# Nanobody variants against an HMA domain-containing protein from Methanosarcinales

The surface covered by the nanobody comprised a helix, the glycine-containing loop after it and the following strand, with a nearby tyrosine at one side. It belonged to an HMA domain-containing protein from Methanosarcinales, and the sequence used may represent a single domain. All structures and binding effects described here were computed, and experiments would be needed to confirm them.

Target sequence: MPVESHLIRVAHNATPSQIEGILKALVGIGGRVKVVANKNIIATFNGDYAEIIKRKPGVQLVGGVNFRGRTVRKVVKRRSKAESVTPGQQ

Starting nanobody: EVQLLESGGGEVQPGGSLRLSCAASGFTVGRSLMSWYRQAPGKQREWVSTILDDGTINYAESVKGRFTISRDNAKNTLYLQMSSLRAEDTAVYYCAKWNPGSLINDESSESWGQGTLVTVKP

Predicted complex (target, then binder):
């Protein structure tokens, strides 16, 4: 299956440890995290591995997305206990 | 200071085998998320395999069944056993350590070695 952009929705009550575990799982399948904001993660990875991500504690939804006519740019984030800021599109 | 030193590259015939090593210092391999990447001349760097701190292992589809990632915590060393090598496996192979605190997995979020060249004759 091709590497595509995916939306990972994190449960409202996910702990920082659960969020870290989701990010580790994404990196662990060769994924690249593009955006983290408002309990949503945009990442590119091979969709054949979506079930691995879906099963991580704190993951509510994993679905494919297609950003036609747009590029997802690198996002550098510093996380606090609060929600991430809205990511930049381009 | 985090340092990674790859070795074990060389020239092989198609169908051959090599084992790559990545000697690490400044951190503990067994408690880190460790990856192999490769880059062929003129191409983008390609993810090969990752071993997570909990021992979970994943491979890129192109190498699954032919390559085996492993680590030796006593030697603080990451390995990549490559078998059934093909011409398309020719590349410089890099090991990498994911740096906690980055939300984005890119070159700036990982520590990299210098690379070791693997050449598979056509």
């Amino acid at each position: 299956m091709p590497v595509e952009s995916h939306l990972i929705r994190v449960a409202h009550n996910a702990t920082p440890s659960q969020i870290e575990g989701i990010l580790k799982a994404l990196v662990g399948i060769g994924g690249r995290v593009k955006v983290v904001a408002n309990k949503n993660i945009i990442a590119t990875f091979n969709g054949d591995y979506a079930e691995i991500i879906k099963r991580k504690p704190g993951v509510q939804l994993v679905g494919g997305v297609n950003f036609r006519g747009r590029t997802v740019r690198k996002v550098v984030k510093r996380r606090s206990k609060a929600e991430s800021v809205t990511p930049g599109q381009q | 200071e985090v340092q990674l030193l790859e070795s074990g590259g060389g020239e092989v015939q198609p169908g051959g085998s090599l084992r790559l090593s990545c000697a690490a210092s400044g951190f503990t391999v067994g408690r880190s998320l460790m990856s192999w990447y490769r880059q062929a001349p003129g191409k983008q760097r390609e993810w090969v395999s990752t071993i997570l701190d909990d021992g979970t292992i994943n491979y890129a589809e192109s190498v699954k069944g032919r390559f085996t990632i492993s680590r030796d915590n006593a030697k603080n060393t990451l390995y990549l056993q490559m078998s059934s090598l093909r011409a398309e496996d020719t590349a410089v192979y890099y090991c990498a350590k994911w740096n906690p605190g980055s939300l984005i997995n890119d070159e700036s979020s990982e520590s990299w070695g210098q690379g070791t060249l693997v050449t598979v004759k056509p």

Residues were numbered sequentially along each chain, without an antibody numbering scheme. The target helix presented Leu23, Lys24, Val27 and Gly28, the loop held Gly30 and Gly31, and the strand ran through Arg32 to Val36. Each step was compared with the baseline, the best design up to that point.

## CDR2 and the target helix

Step 1 changed binder aspartate 53 to tyrosine and aspartate 106 to tryptophan, and the variant scored below the baseline. Asp53 in CDR2 had formed a salt bridge with target Lys24, whereas Asp106 in CDR3 had only grazed target Arg32. The variant could not be placed reliably on the target. Loss of the charge pair was a plausible cause, although the edits were not separated.

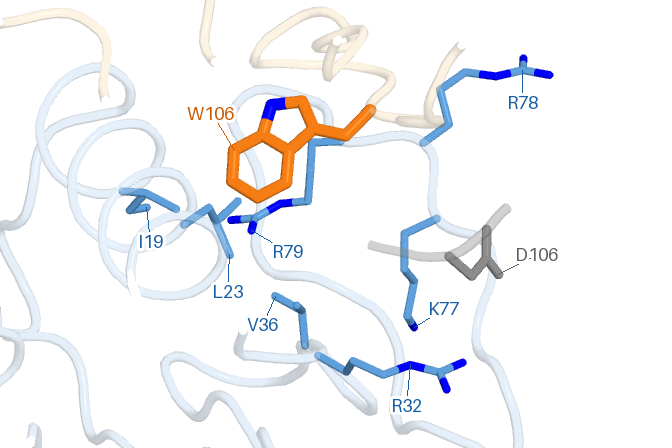
Aspartate 106 to tryptophan, overlaid on the earlier pose, with the old side chain in gray, the new one in orange and target residues including Leu23, Arg32 and Val36 in blue. Throughout, dashed lines are the polar contacts of just the one model drawn; the text counts only contacts that most of the models share.

In step 2, changing binder asparagine 58 to aspartate was predicted to impair binding. The asparagine had rested against target Gly28 and hydrogen-bonded to its backbone. No dependable pose emerged for the variant, but a negative charge may have been unwelcome near the backbone carbonyls at the end of the helix. The starting design remained the baseline.

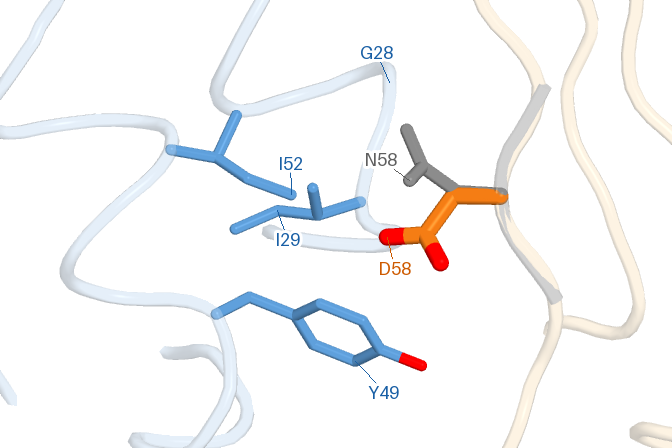
Asparagine 58 to aspartate, overlaid on the earlier pose, with target Gly28, Ile29, Tyr49 and Ile52.

Step 3, binder leucine 52 to glutamate, scored above the baseline and was carried forward. Leucine had lain against target Gly28, while glutamate lay against target Lys24, and binder Asn58 stopped packing against Gly28. An acidic side chain may have suited the surroundings of the lysine, although the modelled contact was not a salt bridge.

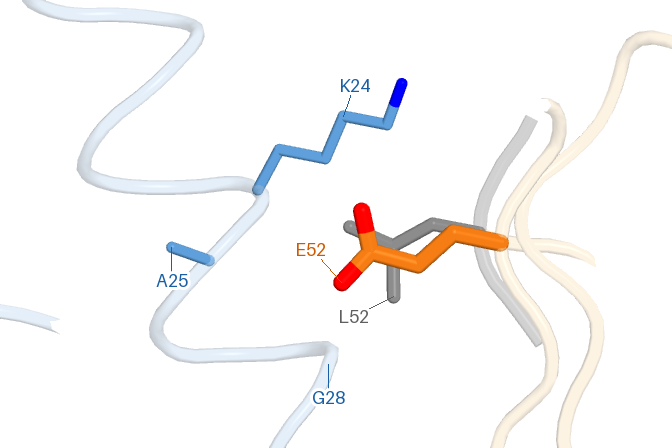
Leucine 52 to glutamate beside target Lys24, Ala25 and Gly28.

## CDR3, CDR1 and the surface between helix and strand

Changing binder asparagine 105 to isoleucine in step 4 was predicted to strengthen binding greatly, and the edit was kept. The asparagine, in CDR3, had touched target Val27 and Val33 and made hydrogen bonds with Gly31 and Arg32. Isoleucine nestled against target Leu23, Val27, Arg32 and Val33, and its backbone hydrogen-bonded to that of Val33. Elsewhere, binder Tyr37 gained contact with target Arg32, and binder Asn58 left target Ile29. The gain probably came from covering a hydrophobic patch while pairing with the strand.

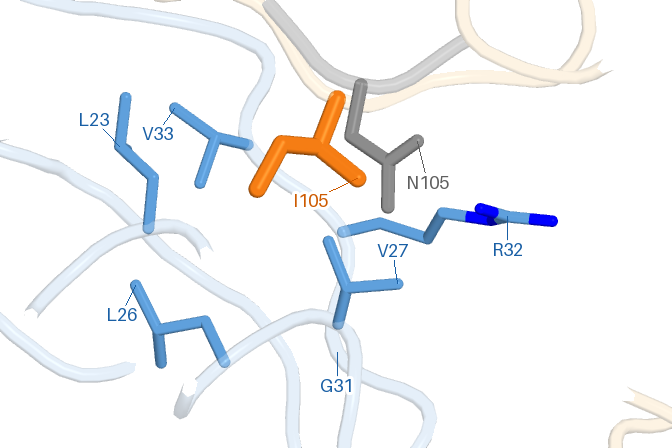
Asparagine 105 to isoleucine among target Leu23, Val27, Gly31, Arg32 and Val33.

Step 5 combined binder leucine 33 to isoleucine with isoleucine 105 to threonine and scored far below the baseline. In CDR1, residue 33 held on to target Lys24 but lost Val27. Thr105 kept the backbone pairing and added a hydrogen bond to target Val33, yet no longer packed against Leu23 or Arg32. Binder Tyr37 also parted from that arginine. The added bond apparently did not repay the lost packing, though either edit could have contributed.

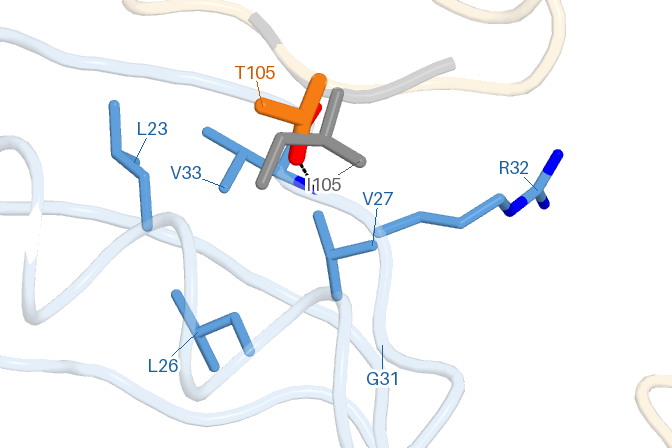
Isoleucine 105 to threonine with target Leu23, Val27, Arg32 and Val33.

In step 6, binder leucine 103 to phenylalanine and isoleucine 105 to leucine were together predicted to weaken binding sharply. Residue 103 moved from target Val36 on the strand to Ile19 and Leu23 on the helix. Leu105 retained the contacts of isoleucine and also reached target Leu26. The contacts did not readily explain so large a drop; leaving Val36 or altering the branching at 105 may have mattered.

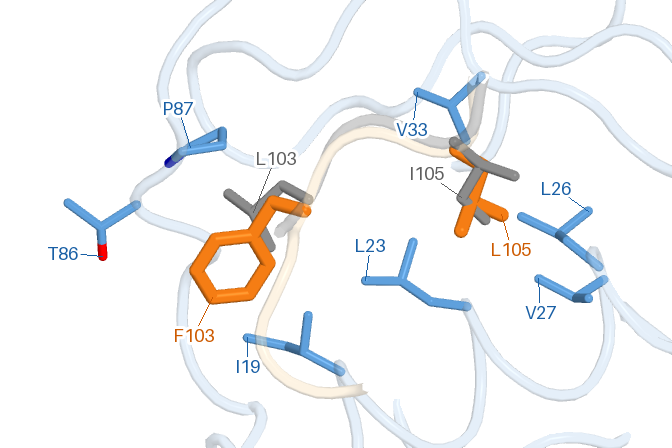
Isoleucine 105 to leucine and leucine 103 to phenylalanine, with target Ile19, Leu23, Leu26, Val27 and Val33.

Step 7 changed binder tryptophan 98 to phenylalanine, which scored far below the baseline. The tryptophan, in CDR3, had spanned target Leu23, Lys24 and Val27. The position of the variant on the target was uncertain, but its smaller ring presumably could not cover the same stretch of helix.

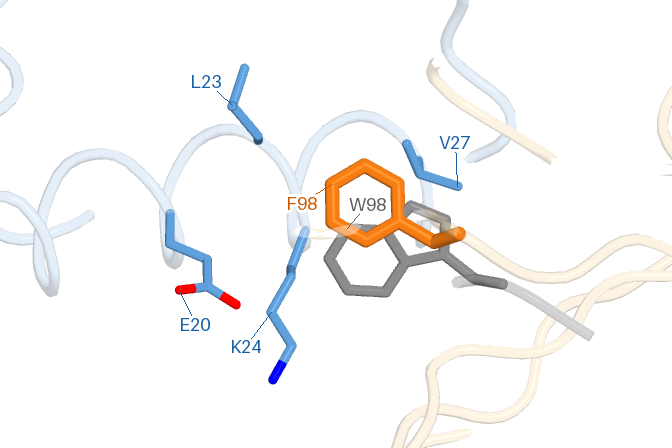
Tryptophan 98 to phenylalanine near target Glu20, Leu23, Lys24 and Val27.

The edits in step 8, binder leucine 33 to valine and glutamate 110 to phenylalanine, were predicted to improve binding, and both entered the baseline. Valine preserved the contacts with target Lys24 and Val27. Residue 110, in CDR3, exchanged a salt bridge with target Arg32 for packing against Val27, and binder Tyr37 also released Arg32. Binder Thr50 gained a hydrogen bond to the backbone of target Val27, while binder Glu52 and Ile104 met target Gly28 and Val33, respectively. Fuller burial of Val27 may have outweighed the lost polar contacts, but neither edit was tested alone.

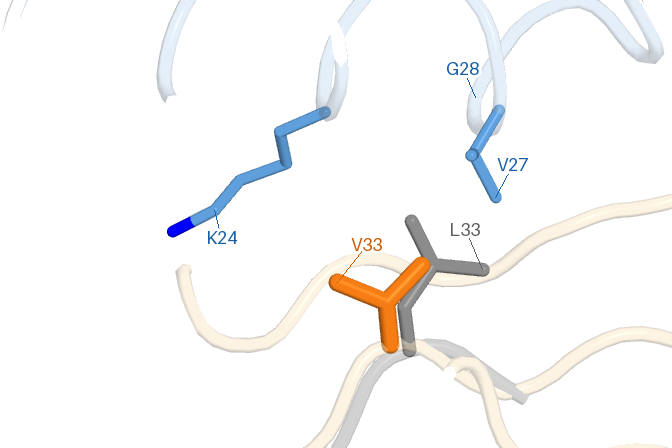
Leucine 33 to valine facing target Lys24, Val27 and Gly28.

## The helix end and the strand edge

Step 9, binder asparagine 58 to leucine, scored about level with the baseline and was not retained. By then the asparagine only brushed target Gly28, Ile29 and Ile52. Leucine settled against Gly28, as did binder Trp47. The hydrogen bond from binder Thr50 shifted from target Val27 to Gly28, and binder Glu52 moved to target Lys24. These rearrangements appeared to offer no net benefit.

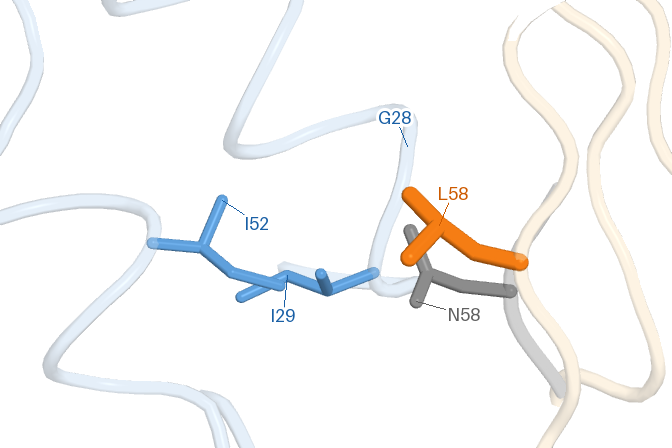
Asparagine 58 to leucine beside target Gly28, Ile29 and Ile52.

In step 10, binder leucine 103 to proline together with isoleucine 105 to threonine was predicted to weaken binding. Proline still touched target Val36. Threonine hydrogen-bonded to the strand but lost target Leu23 and Val27 on the helix. Binder Ile104 gained target Val35, whereas binder Trp47 lost target Tyr49 and binder Thr50 lost its bond to Val27. Reduced hydrophobic contact at 105 was a likely cause, although an effect of proline could not be excluded.

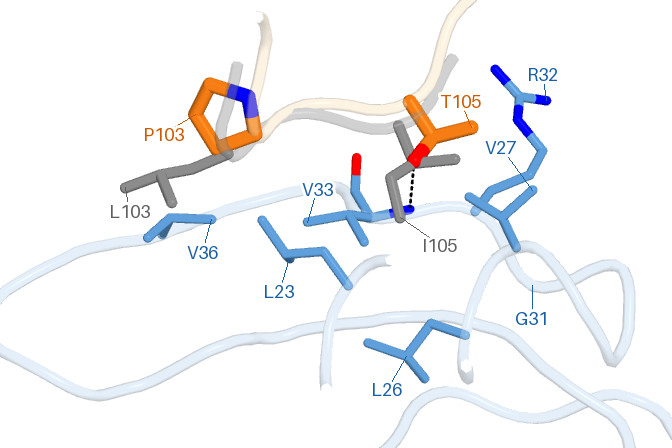
Isoleucine 105 to threonine and leucine 103 to proline, with target Leu23, Val27, Arg32, Val33 and Val36.

Changing binder asparagine 58 to glycine in step 11 left predicted binding essentially unchanged, and the baseline stood. Glycine made only glancing contact with target Gly28. Packing lapsed between binder Trp47 and target Tyr49, and between binder Glu52 and target Gly28. The side chain at 58 thus seemed to contribute little in this background.

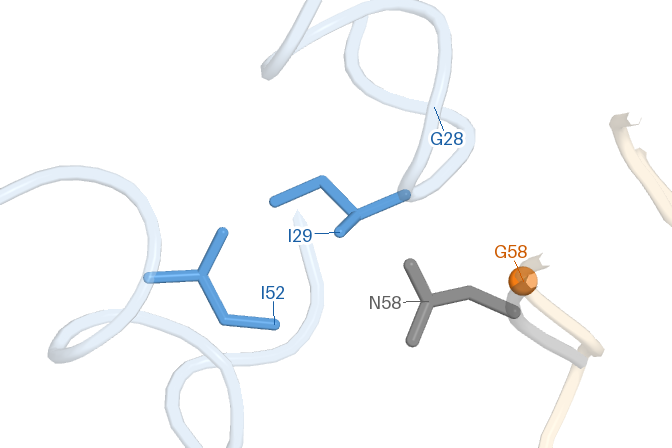
Asparagine 58 to glycine near target Gly28, Ile29 and Ile52.

Step 12 changed binder isoleucine 105 to serine and scored far below the baseline. Serine scarcely reached target Val33, and both the backbone pairing and the packing against target Leu23, Val27 and Arg32 disappeared. Binder Trp47 also lost target Tyr49. This single edit suggested that a small polar side chain could not hold CDR3 against the hydrophobic patch.

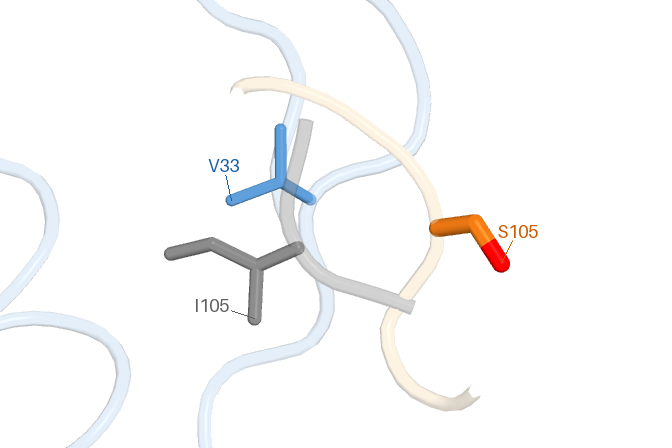
Isoleucine 105 to serine beside target Val33, with the old binder overlaid on the new pose.

In step 13, binder isoleucine 105 to methionine was predicted to impair binding severely. Methionine still touched target Leu23, Val27 and Val33, but lost Arg32 and the backbone hydrogen bond. Binder Ile104 came away from target Val33 and Lys34, while binder Pro100 met target Glu20. Hydrophobicity alone was evidently insufficient, and the beta-branched shape of isoleucine may have helped keep the loop aligned with the strand.

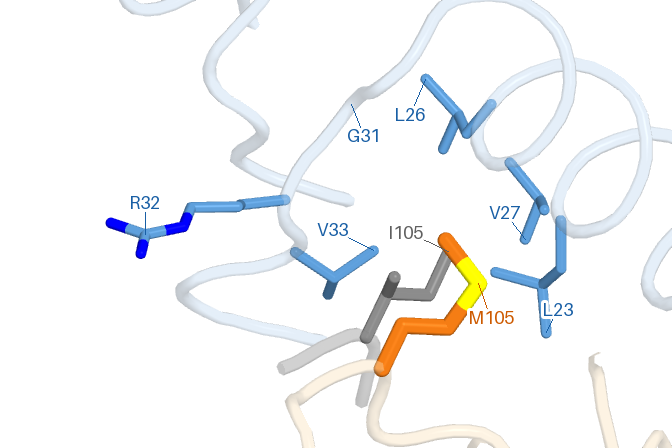
Isoleucine 105 to methionine among target Leu23, Val27, Arg32 and Val33.

Step 14 paired binder valine 33 to alanine with asparagine 58 to isoleucine and scored about the same as the baseline, so neither edit was kept. Alanine lost target Lys24 and only skimmed Val27, whereas isoleucine made fuller contact with target Gly28 and reached Tyr49. Binder Glu61 gained a backbone hydrogen bond to that tyrosine, and binder Thr50 and Glu52 shifted as in step 9. A loss and a gain may have cancelled, or both edits may have been neutral.

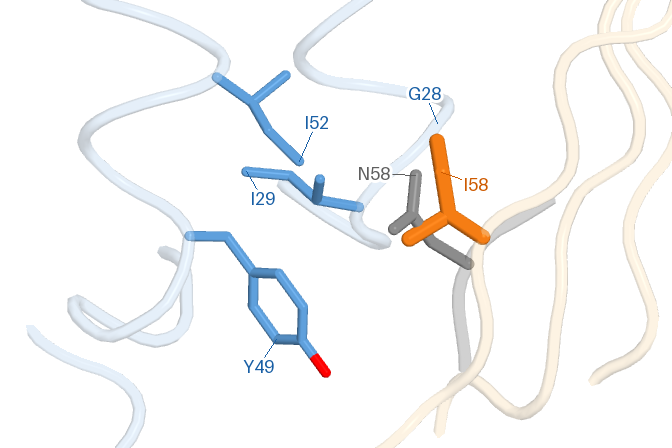
Asparagine 58 to isoleucine with target Gly28, Ile29, Tyr49 and Ile52.

## The helix face and the surrounding binder loops

In step 15, binder arginine 31 to serine and glutamate 52 to leucine made no appreciable difference to predicted binding and were not adopted. Neither residue at 31, in CDR1, contacted the target consistently. Residue 52 went from packing against target Gly28 to lightly touching Lys24 and Gly28. Binder Asn58 regained its hydrogen bond to Gly28, and binder Trp47 lost target Tyr49. The advantage of glutamate in step 3 may therefore have depended on the surrounding sequence.

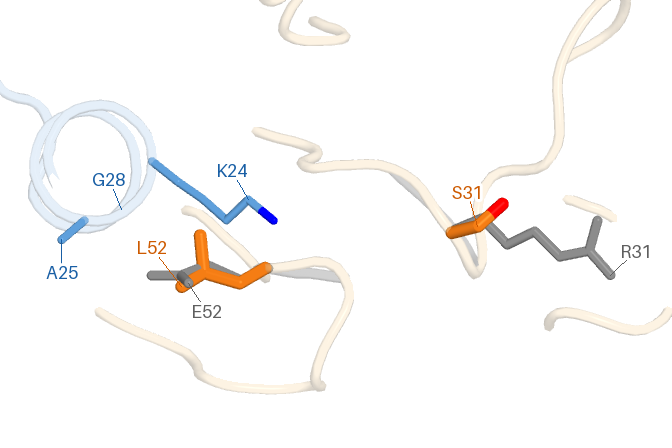
Glutamate 52 to leucine and arginine 31 to serine, with target Lys24, Ala25 and Gly28.

Step 16, binder threonine 50 to arginine with serine 102 to alanine, scored far below the baseline. Thr50 in CDR2 had sat against target Gly28 and hydrogen-bonded to the backbone of Val27, while Ser102 in CDR3 had hardly touched target Leu23. No trustworthy pose was obtained. Arginine may have been too long for such a close approach to the helix, though its effect was not isolated.

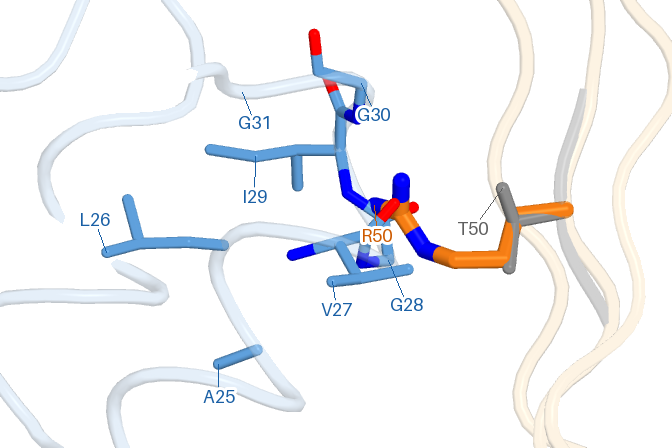
Threonine 50 to arginine, overlaid on the earlier pose, with target Ala25 through Gly31.

Changing binder leucine 103 to tryptophan and isoleucine 105 to tyrosine in step 17 was predicted to weaken binding greatly. Tryptophan left target Val36 and found no stable partner. Tyrosine touched target Leu23 and Val33 but lost Val27, Arg32 and the backbone pairing. Binder Ile104 lost its packing on the strand and binder Trp47 left target Tyr49, although binder Asn58 bonded to target Gly28. Together, the bulky rings probably kept CDR3 from lying along the strand.

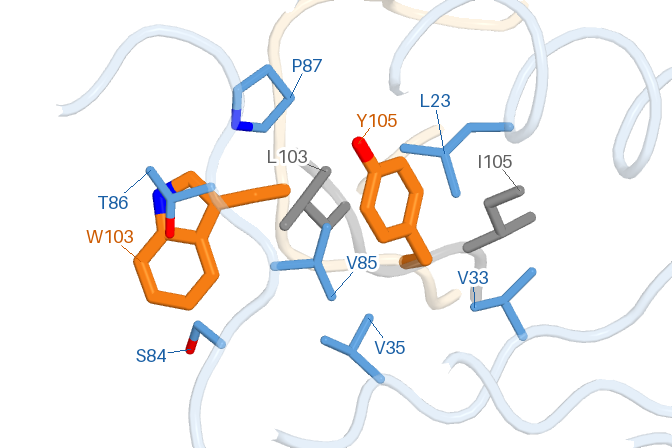
Isoleucine 105 to tyrosine and leucine 103 to tryptophan near target Leu23, Val33 and Val35, with the old binder overlaid on the new pose.

In step 18, binder threonine 50 to tyrosine scored far below the baseline. Tyrosine lay against target Val27 and Gly28 but lacked the hydrogen bond to the Val27 backbone. Binder Glu52 traded target Gly28 for a salt bridge with Lys24, and binder Trp47 and Asn58 gained contacts with Gly28. These additions did not compensate, which suggested that the site favored a small hydrogen-bonding residue.

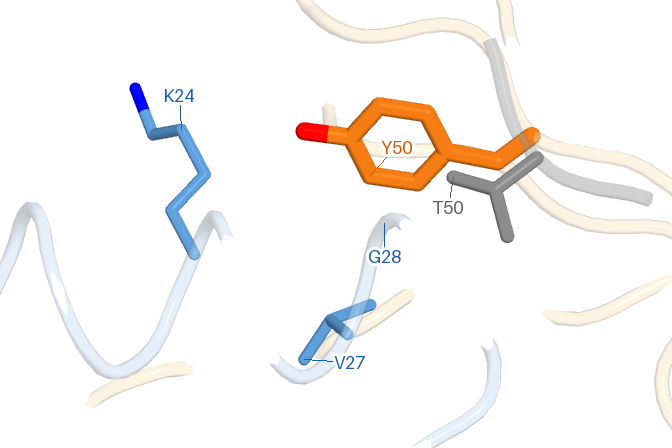
Threonine 50 to tyrosine against target Lys24, Val27 and Gly28.

## The interface as a whole

The best design was the baseline set in step 8, which scored far above the start. It carried leucine 33 to valine, leucine 52 to glutamate, asparagine 105 to isoleucine and glutamate 110 to phenylalanine, and its interface was predicted with confidence.

Final nanobody: EVQLLESGGGEVQPGGSLRLSCAASGFTVGRSVMSWYRQAPGKQREWVSTIEDDGTINYAESVKGRFTISRDNAKNTLYLQMSSLRAEDTAVYYCAKWNPGSLIIDESSFSWGQGTLVTVKP

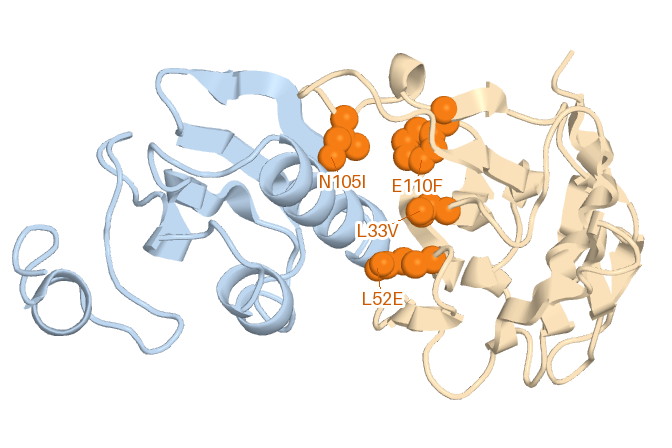
The final complex, with the target in pale blue, the binder in pale orange and the side chains that differ from the start as orange spheres.

The predictions favored a binder that covered the hydrophobic patch of target Leu23, Val27 and Val33 while pairing with the strand backbone. Isoleucine at binder position 105 did both, with Ile104 and Leu103 continuing along the strand. On the helix, the favored binder residues were a broad aromatic Trp98 and a small, hydrogen-bonding Thr50. Support for an acidic Asp53 opposite target Lys24, and for binder Val33 and Phe110 around target Val27, came only from paired edits. Binder Trp47, Tyr59 and Lys64 met target Tyr49 but were not varied.

Binder position 58 tolerated leucine and glycine, as well as isoleucine in a paired edit, and glutamate at 52 was favored only in the earlier background. The predictions argued against aspartate at 58, a smaller ring at 98, bulky residues at 50 and serine or methionine at 105. Every other replacement of Ile105 also scored lower, as did aromatic residues at 103, although these were tested only in combinations.